Engineer: The target is single-stranded DNA-binding protein, with this sequence: MNDMNTDRALSWDDEFTNEQQEFVLLPEGDYAFEVIGMERARFEGSAKLPPCSMAKLTLKIFGGAKGDTTVTDRLYLHTKTQGLLGAFFESIGQCKRGETFRPRWNEVVGARGWCKLGIREYTKQSGPNAGKTGQSNEVTRFLPPPEPKAAPAQGWTQGAF

The starting design is a 63-residue minibinder: SFYDEDENGELTDEQMRYVLQLIQYLEDGEKLSEKEREKLEYWLRKFMDEDPNFRKTYKKYFQ

Co-folded model of the target and the binder:
């Protein structure tokens, strides 16, 4: 980004670099999220997990001053992934670890929770950068709600946001 | 670690999540990095004899 003193109009003959803003890439760490979408779908089976229902989630990750980003994730409705389901529902406050509970799927969109976010390196598939390494955020696990220590807080730590 | 099984010779929840996430990417039409492919291939090979779906998945993406 140029210094503010370099803002100027361009002439018809000026050249410039195509510097489109990239998607927000958050540093690895723990973040609050909101579920902004859910699609029910069918998983056809793979990797020791038989066919089962699944939920395709769209999550908005709140990055504060660094901006927000959106990631996708899946929940698989199967006993082999029961611990993963439990972690998600615990993260949005529907249960505690070890508790028997019935998920309230109608309350998932709009729910807020906590997750650990990582950075994935992938190979770009198309366009002028095909074959090059890209980076994107991904959820690596869902986290239990933070323990209250003082007044309610958004984010990790004590205190108001 | 990523390659260490739990005490029963099964994938841990973290390992299972990671494997399923890589399969999600493949089903979405993405190309995995070499590191991602190596990790997924390791788990697929480990269980190929126990599960014909592992063998089908391996042939689909690693043949």
């Amino acid at each position: 980004m140029n210094d503010m003193n370099t803002d100027r109009a361009l002439s018809w003959d000026d050249e410039f670099t195509n510097e489109q803003q990239e998607f927000v890439l958050l540093p690895e760490g723990d973040y609050a999220f909101e579920v902004i979408g859910m699609e029910r779908a069918r998983f056809e089976g793979s990797a020791k997990l038989p066919p089962c229902s699944m939920a395709k989630l769209t999550l908005k990750i709140f990055g504060g001053a660094k901006g927000d980003t959106t990631v996708t994730d899946r929940l698989y409705l199967h006993t082999k992934t029961q611990g993963l389901l439990g972690a998600f529902f615990e993260s949005i406050g529907q249960c505690k670890r070890g508790e028997t509970f019935r998920p309230r799927w109608n309350e998932v969109v709009g729910a807020r929770g906590w997750c650990k976010l990582g950075i994935r390196e992938y190979t770009k598939q198309s366009g002028p950068n095909a074959g090059k390494t890209g980076q994107s955020n991904e959820v690596t696990r869902f986290l239990p709600p933070p323990e209250p220590k003082a007044a309610p807080a958004q984010g990790w730590t004590q205190g108001a946001f | 670690s990523f390659y260490d099984e739990d005490e029963n010779g099964e994938l841990t929840d973290e390992q299972m999540r990671y494997v399923l996430q890589l399969i999600q990417y493949l089903e979405d039409g993405e190309k995995l990095s070499e590191k991602e492919r190596e990790k997924l291939e390791y788990w697929l090979r480990k269980f190929m004899d126990e599960d014909p779906n592992f063998r089908k998945t391996y042939k689909k993406y690693f043949q």

Where do they meet?

Analyst: The binder's first helix lies across target strands bearing Asp73, Arg74, Tyr76, Arg120 and Glu138 through Arg141, near the target's helical Leu84. Its second and third helices reach a target loop around Ala47 and Lys48. These complexes are computed models, and every outcome is a prediction drawn from them, not a measurement.

Engineer: Each trial mutates the best binder so far, the incumbent. What happens with Leu20 to Gln, Phe54 to Tyr and Thr57 to Ile?

Analyst: The design ranks far worse. Leu20, in helix 1, rests against the target's Leu49 and Tyr76. In helix 3, Phe54 meets target Ala47 and Lys48, while Thr57 grazes target Ser46. The variant cannot be placed reliably, so its contacts are unknown, but polar glutamine may suit that hydrophobic patch poorly.

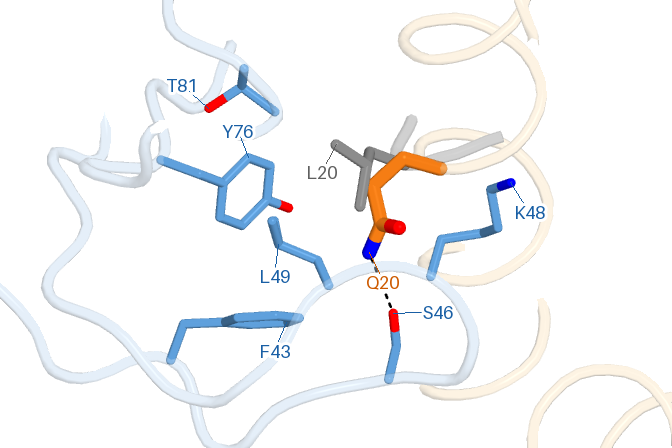
Leu20 to Gln, with the old side chain gray, the new one orange, and target residues including Leu49 and Tyr76 blue. Here and below, any dashes link polar atoms that lie close in one sampled model; only those that persist from model to model count as bonds in the text.

Engineer: What about Glu10 to Gln with Glu27 to His?

Analyst: That pair also ranks far worse, with no dependable placement. Glu10, in a loop, only brushes target Lys48, whereas Glu27 in helix 1 forms a salt bridge with target Arg74. Both mutations remove negative charge, and losing the bridge is the likelier cost.

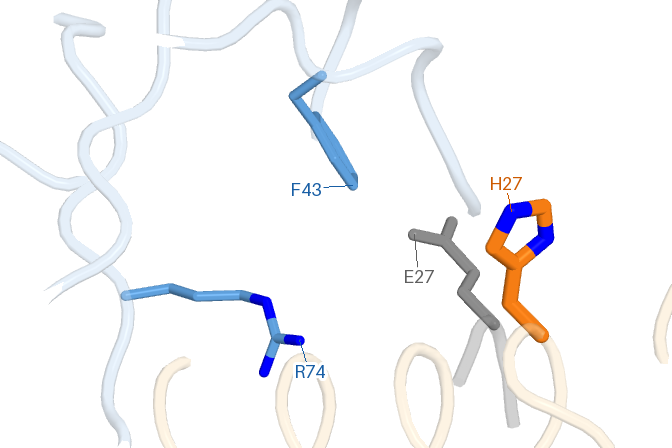
Glu27 to His beside target Phe43 and Arg74.

Engineer: And Arg17 to Trp with Glu30 to Tyr?

Analyst: Far worse than the incumbent. From helix 1, Arg17 pairs with the target's Asp73, leans on its Leu84, Val139 and Thr140, and hydrogen-bonds to the Val139 and Thr140 backbone. The binder's loop residue Glu30 bridges to target Arg120. The new arrangement is uncertain, but neutral aromatics cannot replace either charge pair.

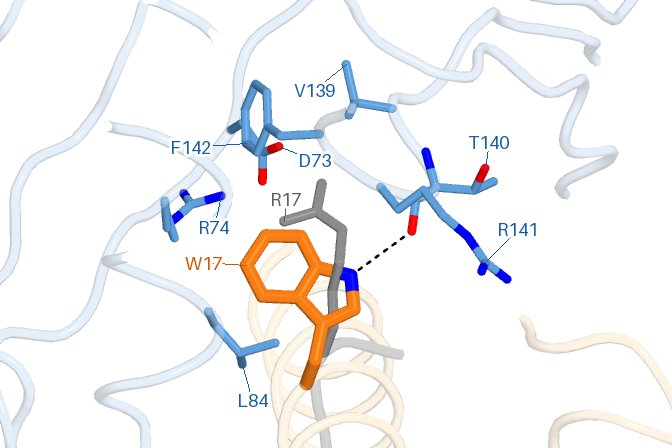
Arg17 to Trp among target Asp73, Leu84, Val139 and Thr140.

Engineer: How do Glu30 to Ile, Lys31 to His and Asp51 to Leu fare?

Analyst: They rank far worse and leave the binder's position unresolved. All sit in loops: Lys31 lies against target Gln125, and Asp51 skims target Lys48. Isoleucine cannot keep Glu30's bridge to target Arg120, a plausible cause that this trial does not isolate.

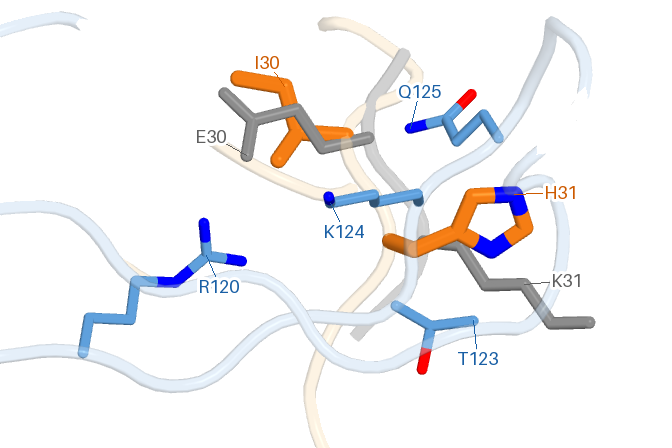
Lys31 to His and Glu30 to Ile, overlaid on the earlier pose near target Arg120 and Gln125.

Engineer: Suppose we combine Glu27 to His and Asp28 to Arg.

Analyst: The ranking is far worse. These helix 1 acids both pair with target Arg74. No trustworthy complex emerges, but putting a largely neutral residue and a positive one there probably turns attraction into repulsion.

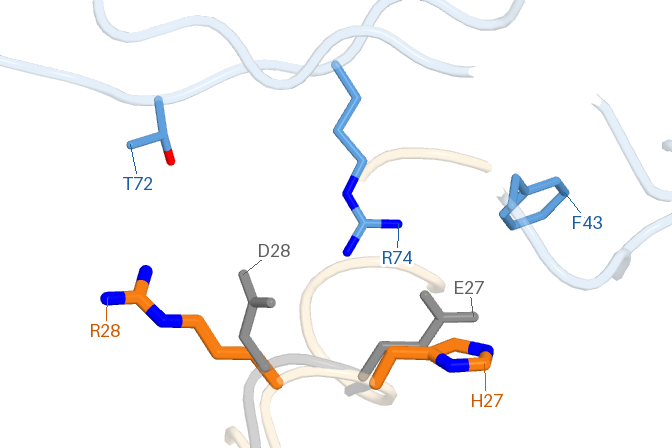
Asp28 to Arg and Glu27 to His, superposed on the earlier pose by target Thr72 and Arg74.

Engineer: What comes of Arg17 to Leu, Lys31 to Leu and Phe47 to His?

Analyst: This variant ranks worse, and its docking is unclear. Leucine offers neither Arg17's charge for target Asp73 nor its side-chain hydrogen bonds. Changing Lys31 beside target Gln125, or helix 2's Phe47 against target Lys48, may contribute too.

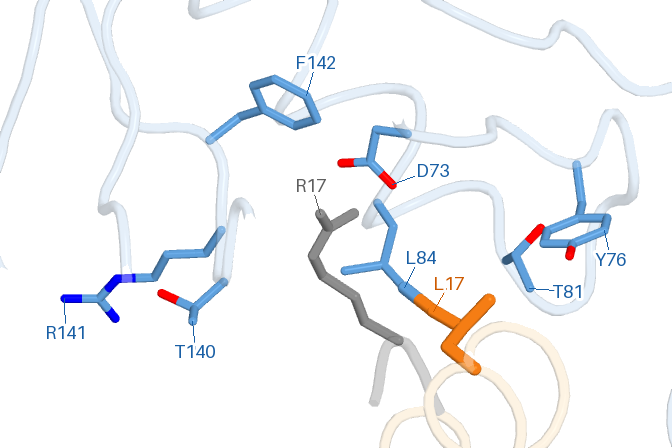
Arg17 to Leu near target Asp73, Leu84 and Thr140.

Engineer: And Leu20 to Tyr, Lys31 to Gln and Phe47 to Glu?

Analyst: Worse again. Tyrosine may be too bulky where Leu20 meets target Leu49 and Tyr76. Glutamate could in principle attract target Lys48, but gives up the ring lying against it. Without a reliable structure these remain guesses, as does the effect near target Gln125.

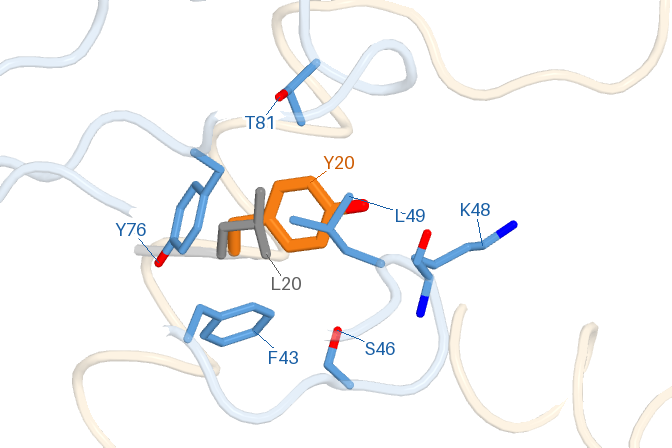
Leu20 to Tyr beside target Leu49 and Tyr76.

Engineer: What do Glu14 to Ala and Glu30 to Leu do?

Analyst: They make the design rank far worse, with no settled orientation. Glu14, in helix 1, pairs with target Arg141, as Glu30 does with target Arg120. Both replacements are nonpolar, which suggests that matching these arginines with acids matters.

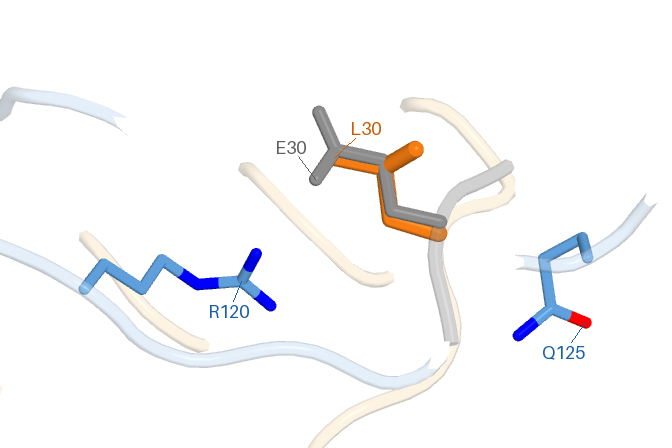
Glu30 to Leu near target Arg120 and Gln125.

Engineer: How about Asp13 to Tyr with Lys31 to Glu?

Analyst: That trial ranks worse. Asp13, in helix 1, touches target Leu84, and Lys31 touches target Gln125. Neither makes a salt bridge, and the variant's contacts are uncertain, so there is no clear explanation.

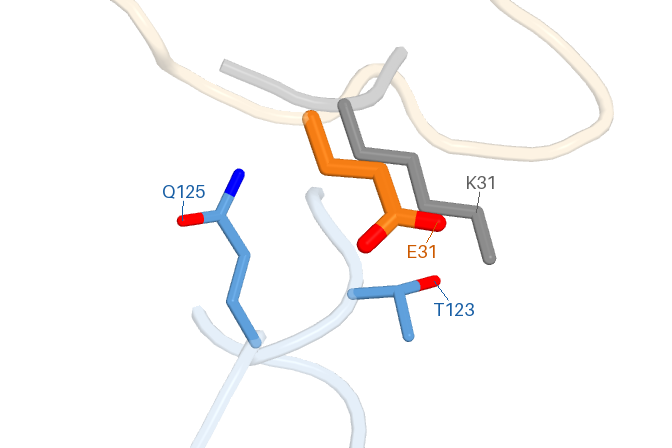
Lys31 to Glu beside target Thr123 and Gln125.

Engineer: Take Asp13 to Phe, Arg17 to His and Gln24 to Thr.

Analyst: Together they rank far worse and yield no convincing complex. Histidine is probably too short and too weakly charged to stand in for Arg17. Phenylalanine adds bulk near target Leu84, and threonine shortens helix 1's Gln24, which hydrogen-bonds to target Thr72 and lies along target Arg74.

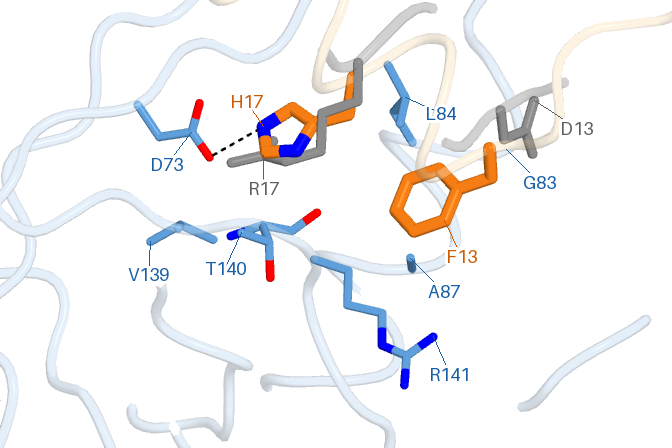
Arg17 to His and Asp13 to Phe among target Asp73, Leu84 and Val139.

Engineer: What of Glu30 to Asp, Ser33 to Ala and Glu36 to Asp?

Analyst: The result ranks worse. Glu30 and helix 2's Glu36 both bridge to target Arg120, while the loop's Ser33 only skirts target Glu121 through Thr123. The new geometry is undetermined, but aspartate keeps the charge on a shorter side chain, so reach may matter.

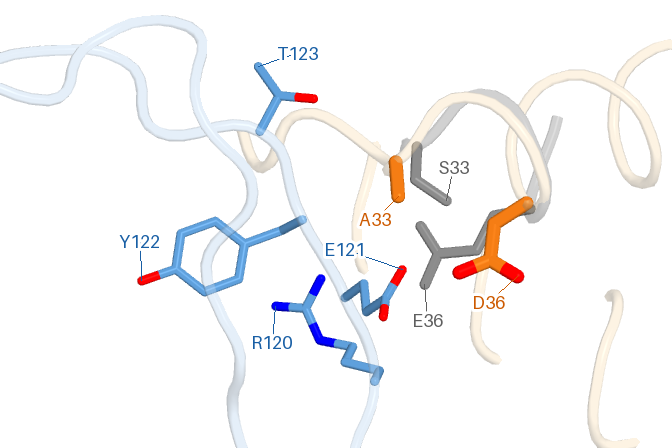
Ser33 to Ala and Glu36 to Asp alongside target Arg120 through Thr123.

Engineer: And Tyr18 to Arg with Gln24 to Ala?

Analyst: This ranks far better and becomes the incumbent, so both mutations carry forward. Tyr18, in helix 1, has no consistent partner, whereas arginine forms a salt bridge with target Glu138. Ala24 gives up the hydrogen bond to target Thr72 but still touches target Arg74. The added charge pair plausibly drives the gain, though alanine also favors helices and neither mutation is tested alone.

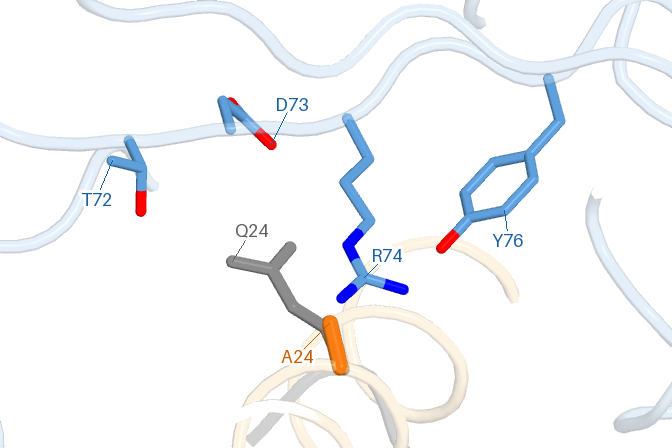
Gln24 to Ala beside target Thr72 and Arg74.

Engineer: On that background, what about Glu10 to Asp, Asp28 to Thr and Glu30 to Leu?

Analyst: They rank far worse, without a credible placement. In this incumbent, those acids pair with target Lys48, Arg74 and Arg120, respectively. Shortening the first and neutralizing the others likely weakens the charge match across the site.

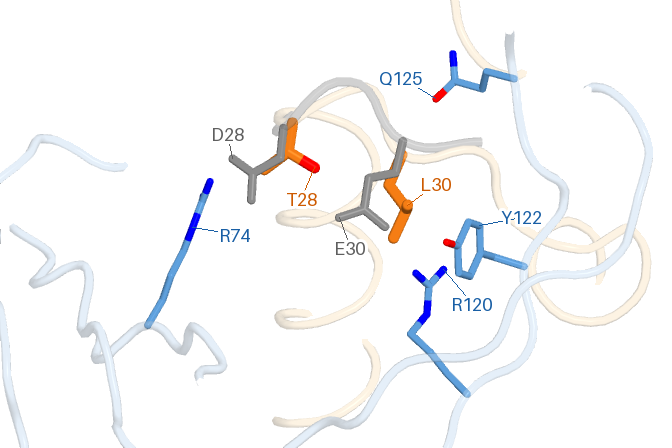
Glu30 to Leu and Asp28 to Thr, overlaid on the earlier pose near target Arg74 and Arg120.

Engineer: How do Asp13 to Gln, Tyr25 to Ala and Phe47 to Tyr compare?

Analyst: Far worse. Gln13 gains hydrogen bonds to the target backbone at Lys80, Gly83 and Leu84, and Tyr47 stays against target Lys48. However, helix 1's Tyr25 lies against target Arg120 and hydrogen-bonds to target Glu138, while alanine merely grazes that arginine. The binder's Leu20, Asp51 and Asn53 also lose contacts with target Ala47, Lys48 and Gly45. These losses seem to outweigh the new bonds.

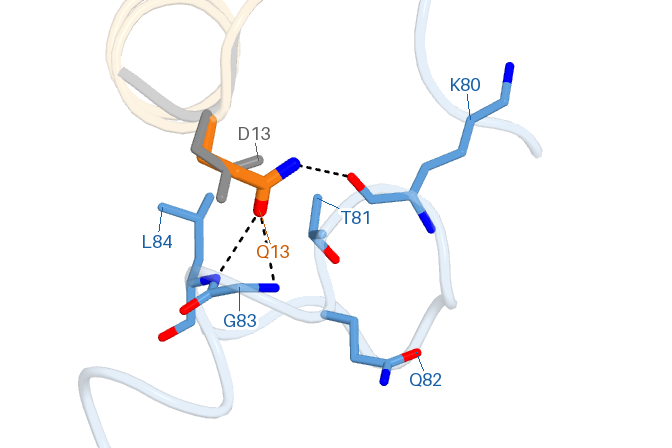
Asp13 to Gln beside target Lys80 through Leu84.

Engineer: What follows from Leu44 to Gln and Thr57 to Leu?

Analyst: The design ranks worse. Position 44, in helix 2, has no lasting target contact either way. The incumbent's Thr57 hydrogen-bonds to target Ser46, and leucine, lacking a hydroxyl, loses that contact. That may be the cost, along with losses elsewhere, including binder Asp51's bond to the target Lys48 backbone.

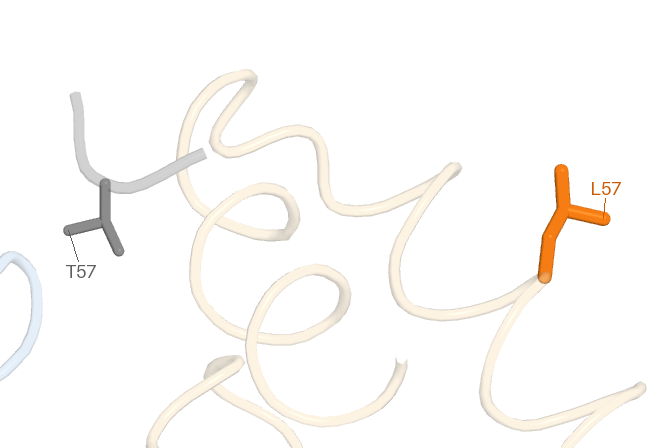
Thr57 to Leu, with the old binder overlaid on the new pose and no target residue near enough to draw.

Engineer: Consider Arg17 to Asp, Glu36 to Ile and Thr57 to Gln.

Analyst: That set ranks far worse, and where it sits is unclear. Asp17 would face target Asp73 with a like charge, isoleucine cannot bridge to target Arg120, and glutamine may not preserve the bond to target Ser46. Any of these could contribute.

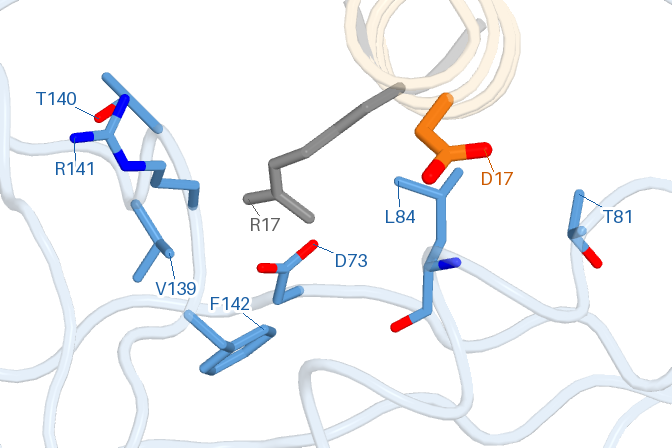
Arg17 to Asp, superposed on the earlier pose among target Asp73, Val139 and Thr140.

Engineer: And Gly9 to Glu, Glu10 to Ala and Phe47 to Tyr?

Analyst: Also far worse. The binder loop loses Gly9's faint touch and Glu10's salt bridge with target Lys48, although Tyr47 still meets that lysine. Binder Ile23 gains contact with target Ser46, but binder Leu20, Asp51 and Asn53 lose contacts along that target loop. Those losses appear in both trials containing Tyr47, hinting that its hydroxyl disturbs the fit.

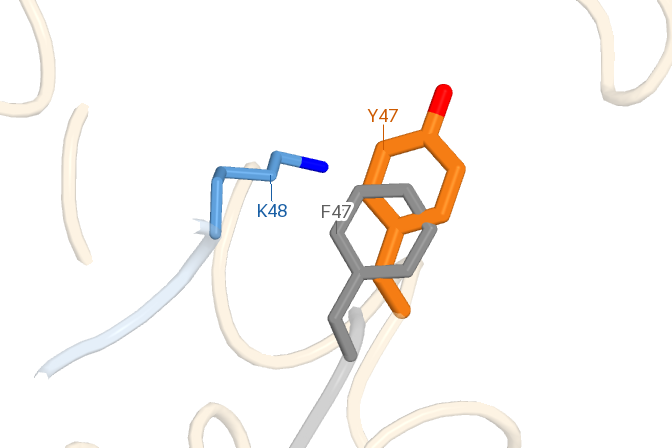
Phe47 to Tyr beside target Lys48.

Engineer: What happens with Gln21 to Tyr, Ser33 to Tyr and Asp51 to Tyr?

Analyst: They rank far worse, with no well-defined complex. Gln21, in helix 1, hydrogen-bonds to the target backbone at Val139, and Asp51 does so at target Lys48. Large rings probably fit these close polar contacts badly, and Tyr33 might crowd the target near Tyr122.

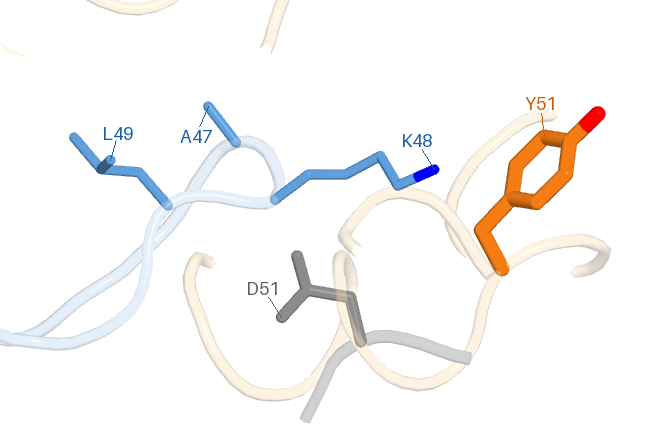
Asp51 to Tyr, overlaid on the earlier pose by target Ala47, Lys48 and Leu49.

Engineer: How about Leu11 to Met, Met16 to Leu and Phe54 to Ala?

Analyst: This ranks better, and the mutations are kept. In helix 1, Leu16 settles against target Thr81, which methionine only brushes. Loop position 11 shifts its light touch from target Ala47 to Lys48. Ala54 keeps contact with target Ala47 but not Ser46 or Lys48, and binder Leu20 loses target Ala47. Snugger packing at position 16 may help, but the contacts do not fully explain the gain.

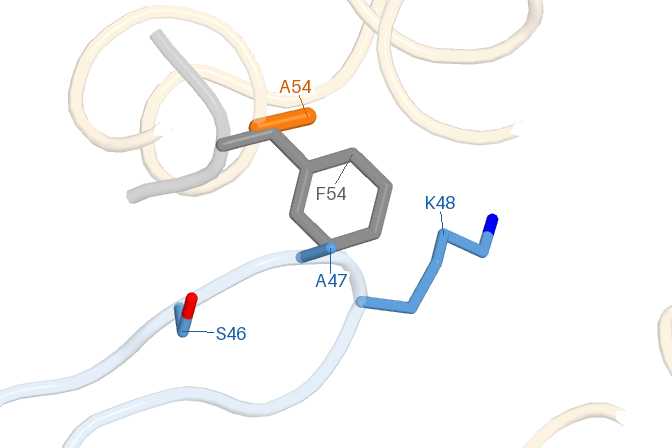
Phe54 to Ala beside target Ser46, Ala47 and Lys48.

Engineer: Which design is best overall?

Analyst: The one carrying Leu11 to Met, Met16 to Leu, Tyr18 to Arg, Gln24 to Ala and Phe54 to Ala. It ranks far better than the start, and its interface is predicted with confidence.

Its sequence is: SFYDEDENGEMTDEQLRRVLQLIAYLEDGEKLSEKEREKLEYWLRKFMDEDPNARKTYKKYFQ

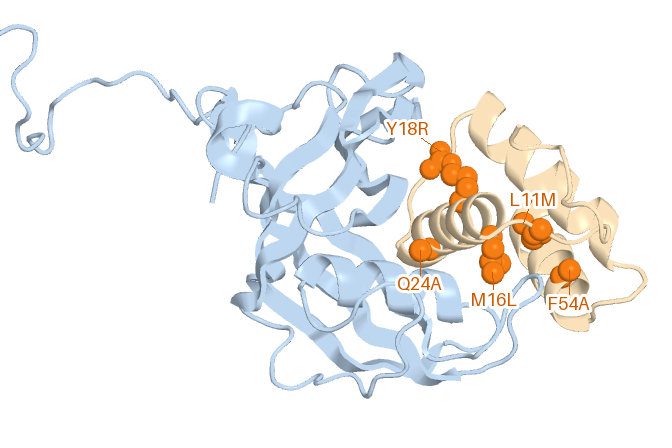
The final complex, with the target pale blue, the binder pale orange and side chains that differ from the start as orange spheres.

Engineer: What does this target want from a binder?

Analyst: The predictions favor matched charges, chiefly along helix 1. Binder Arg17 serves target Asp73 and the nearby backbone, and binder Arg18 serves target Glu138. Acids at binder positions 27 and 28 meet target Arg74, while glutamates at 30 and 36 reach target Arg120. The binder's Glu10 and Glu14 also look worth keeping, though their bridges are absent from the final model.

They also favor moderately sized hydrophobic residues on the binder: Leu16 against target Thr81, and Leu20 against target Leu49 and Tyr76. The binder's Tyr25 and Phe47 supply rings against target Arg120 and Lys48, and its Gln21, Asp51 and Thr57 supply hydrogen bonds. Alanine is accommodated at 24 and 54.

Designs tend to rank worse when they neutralize, reverse or shorten the paired charges, or put bulky rings in place of Leu20 or the residues that bond to the target backbone. Because every trial combines mutations, each single-position preference is an inference, and any gain in affinity is only predicted.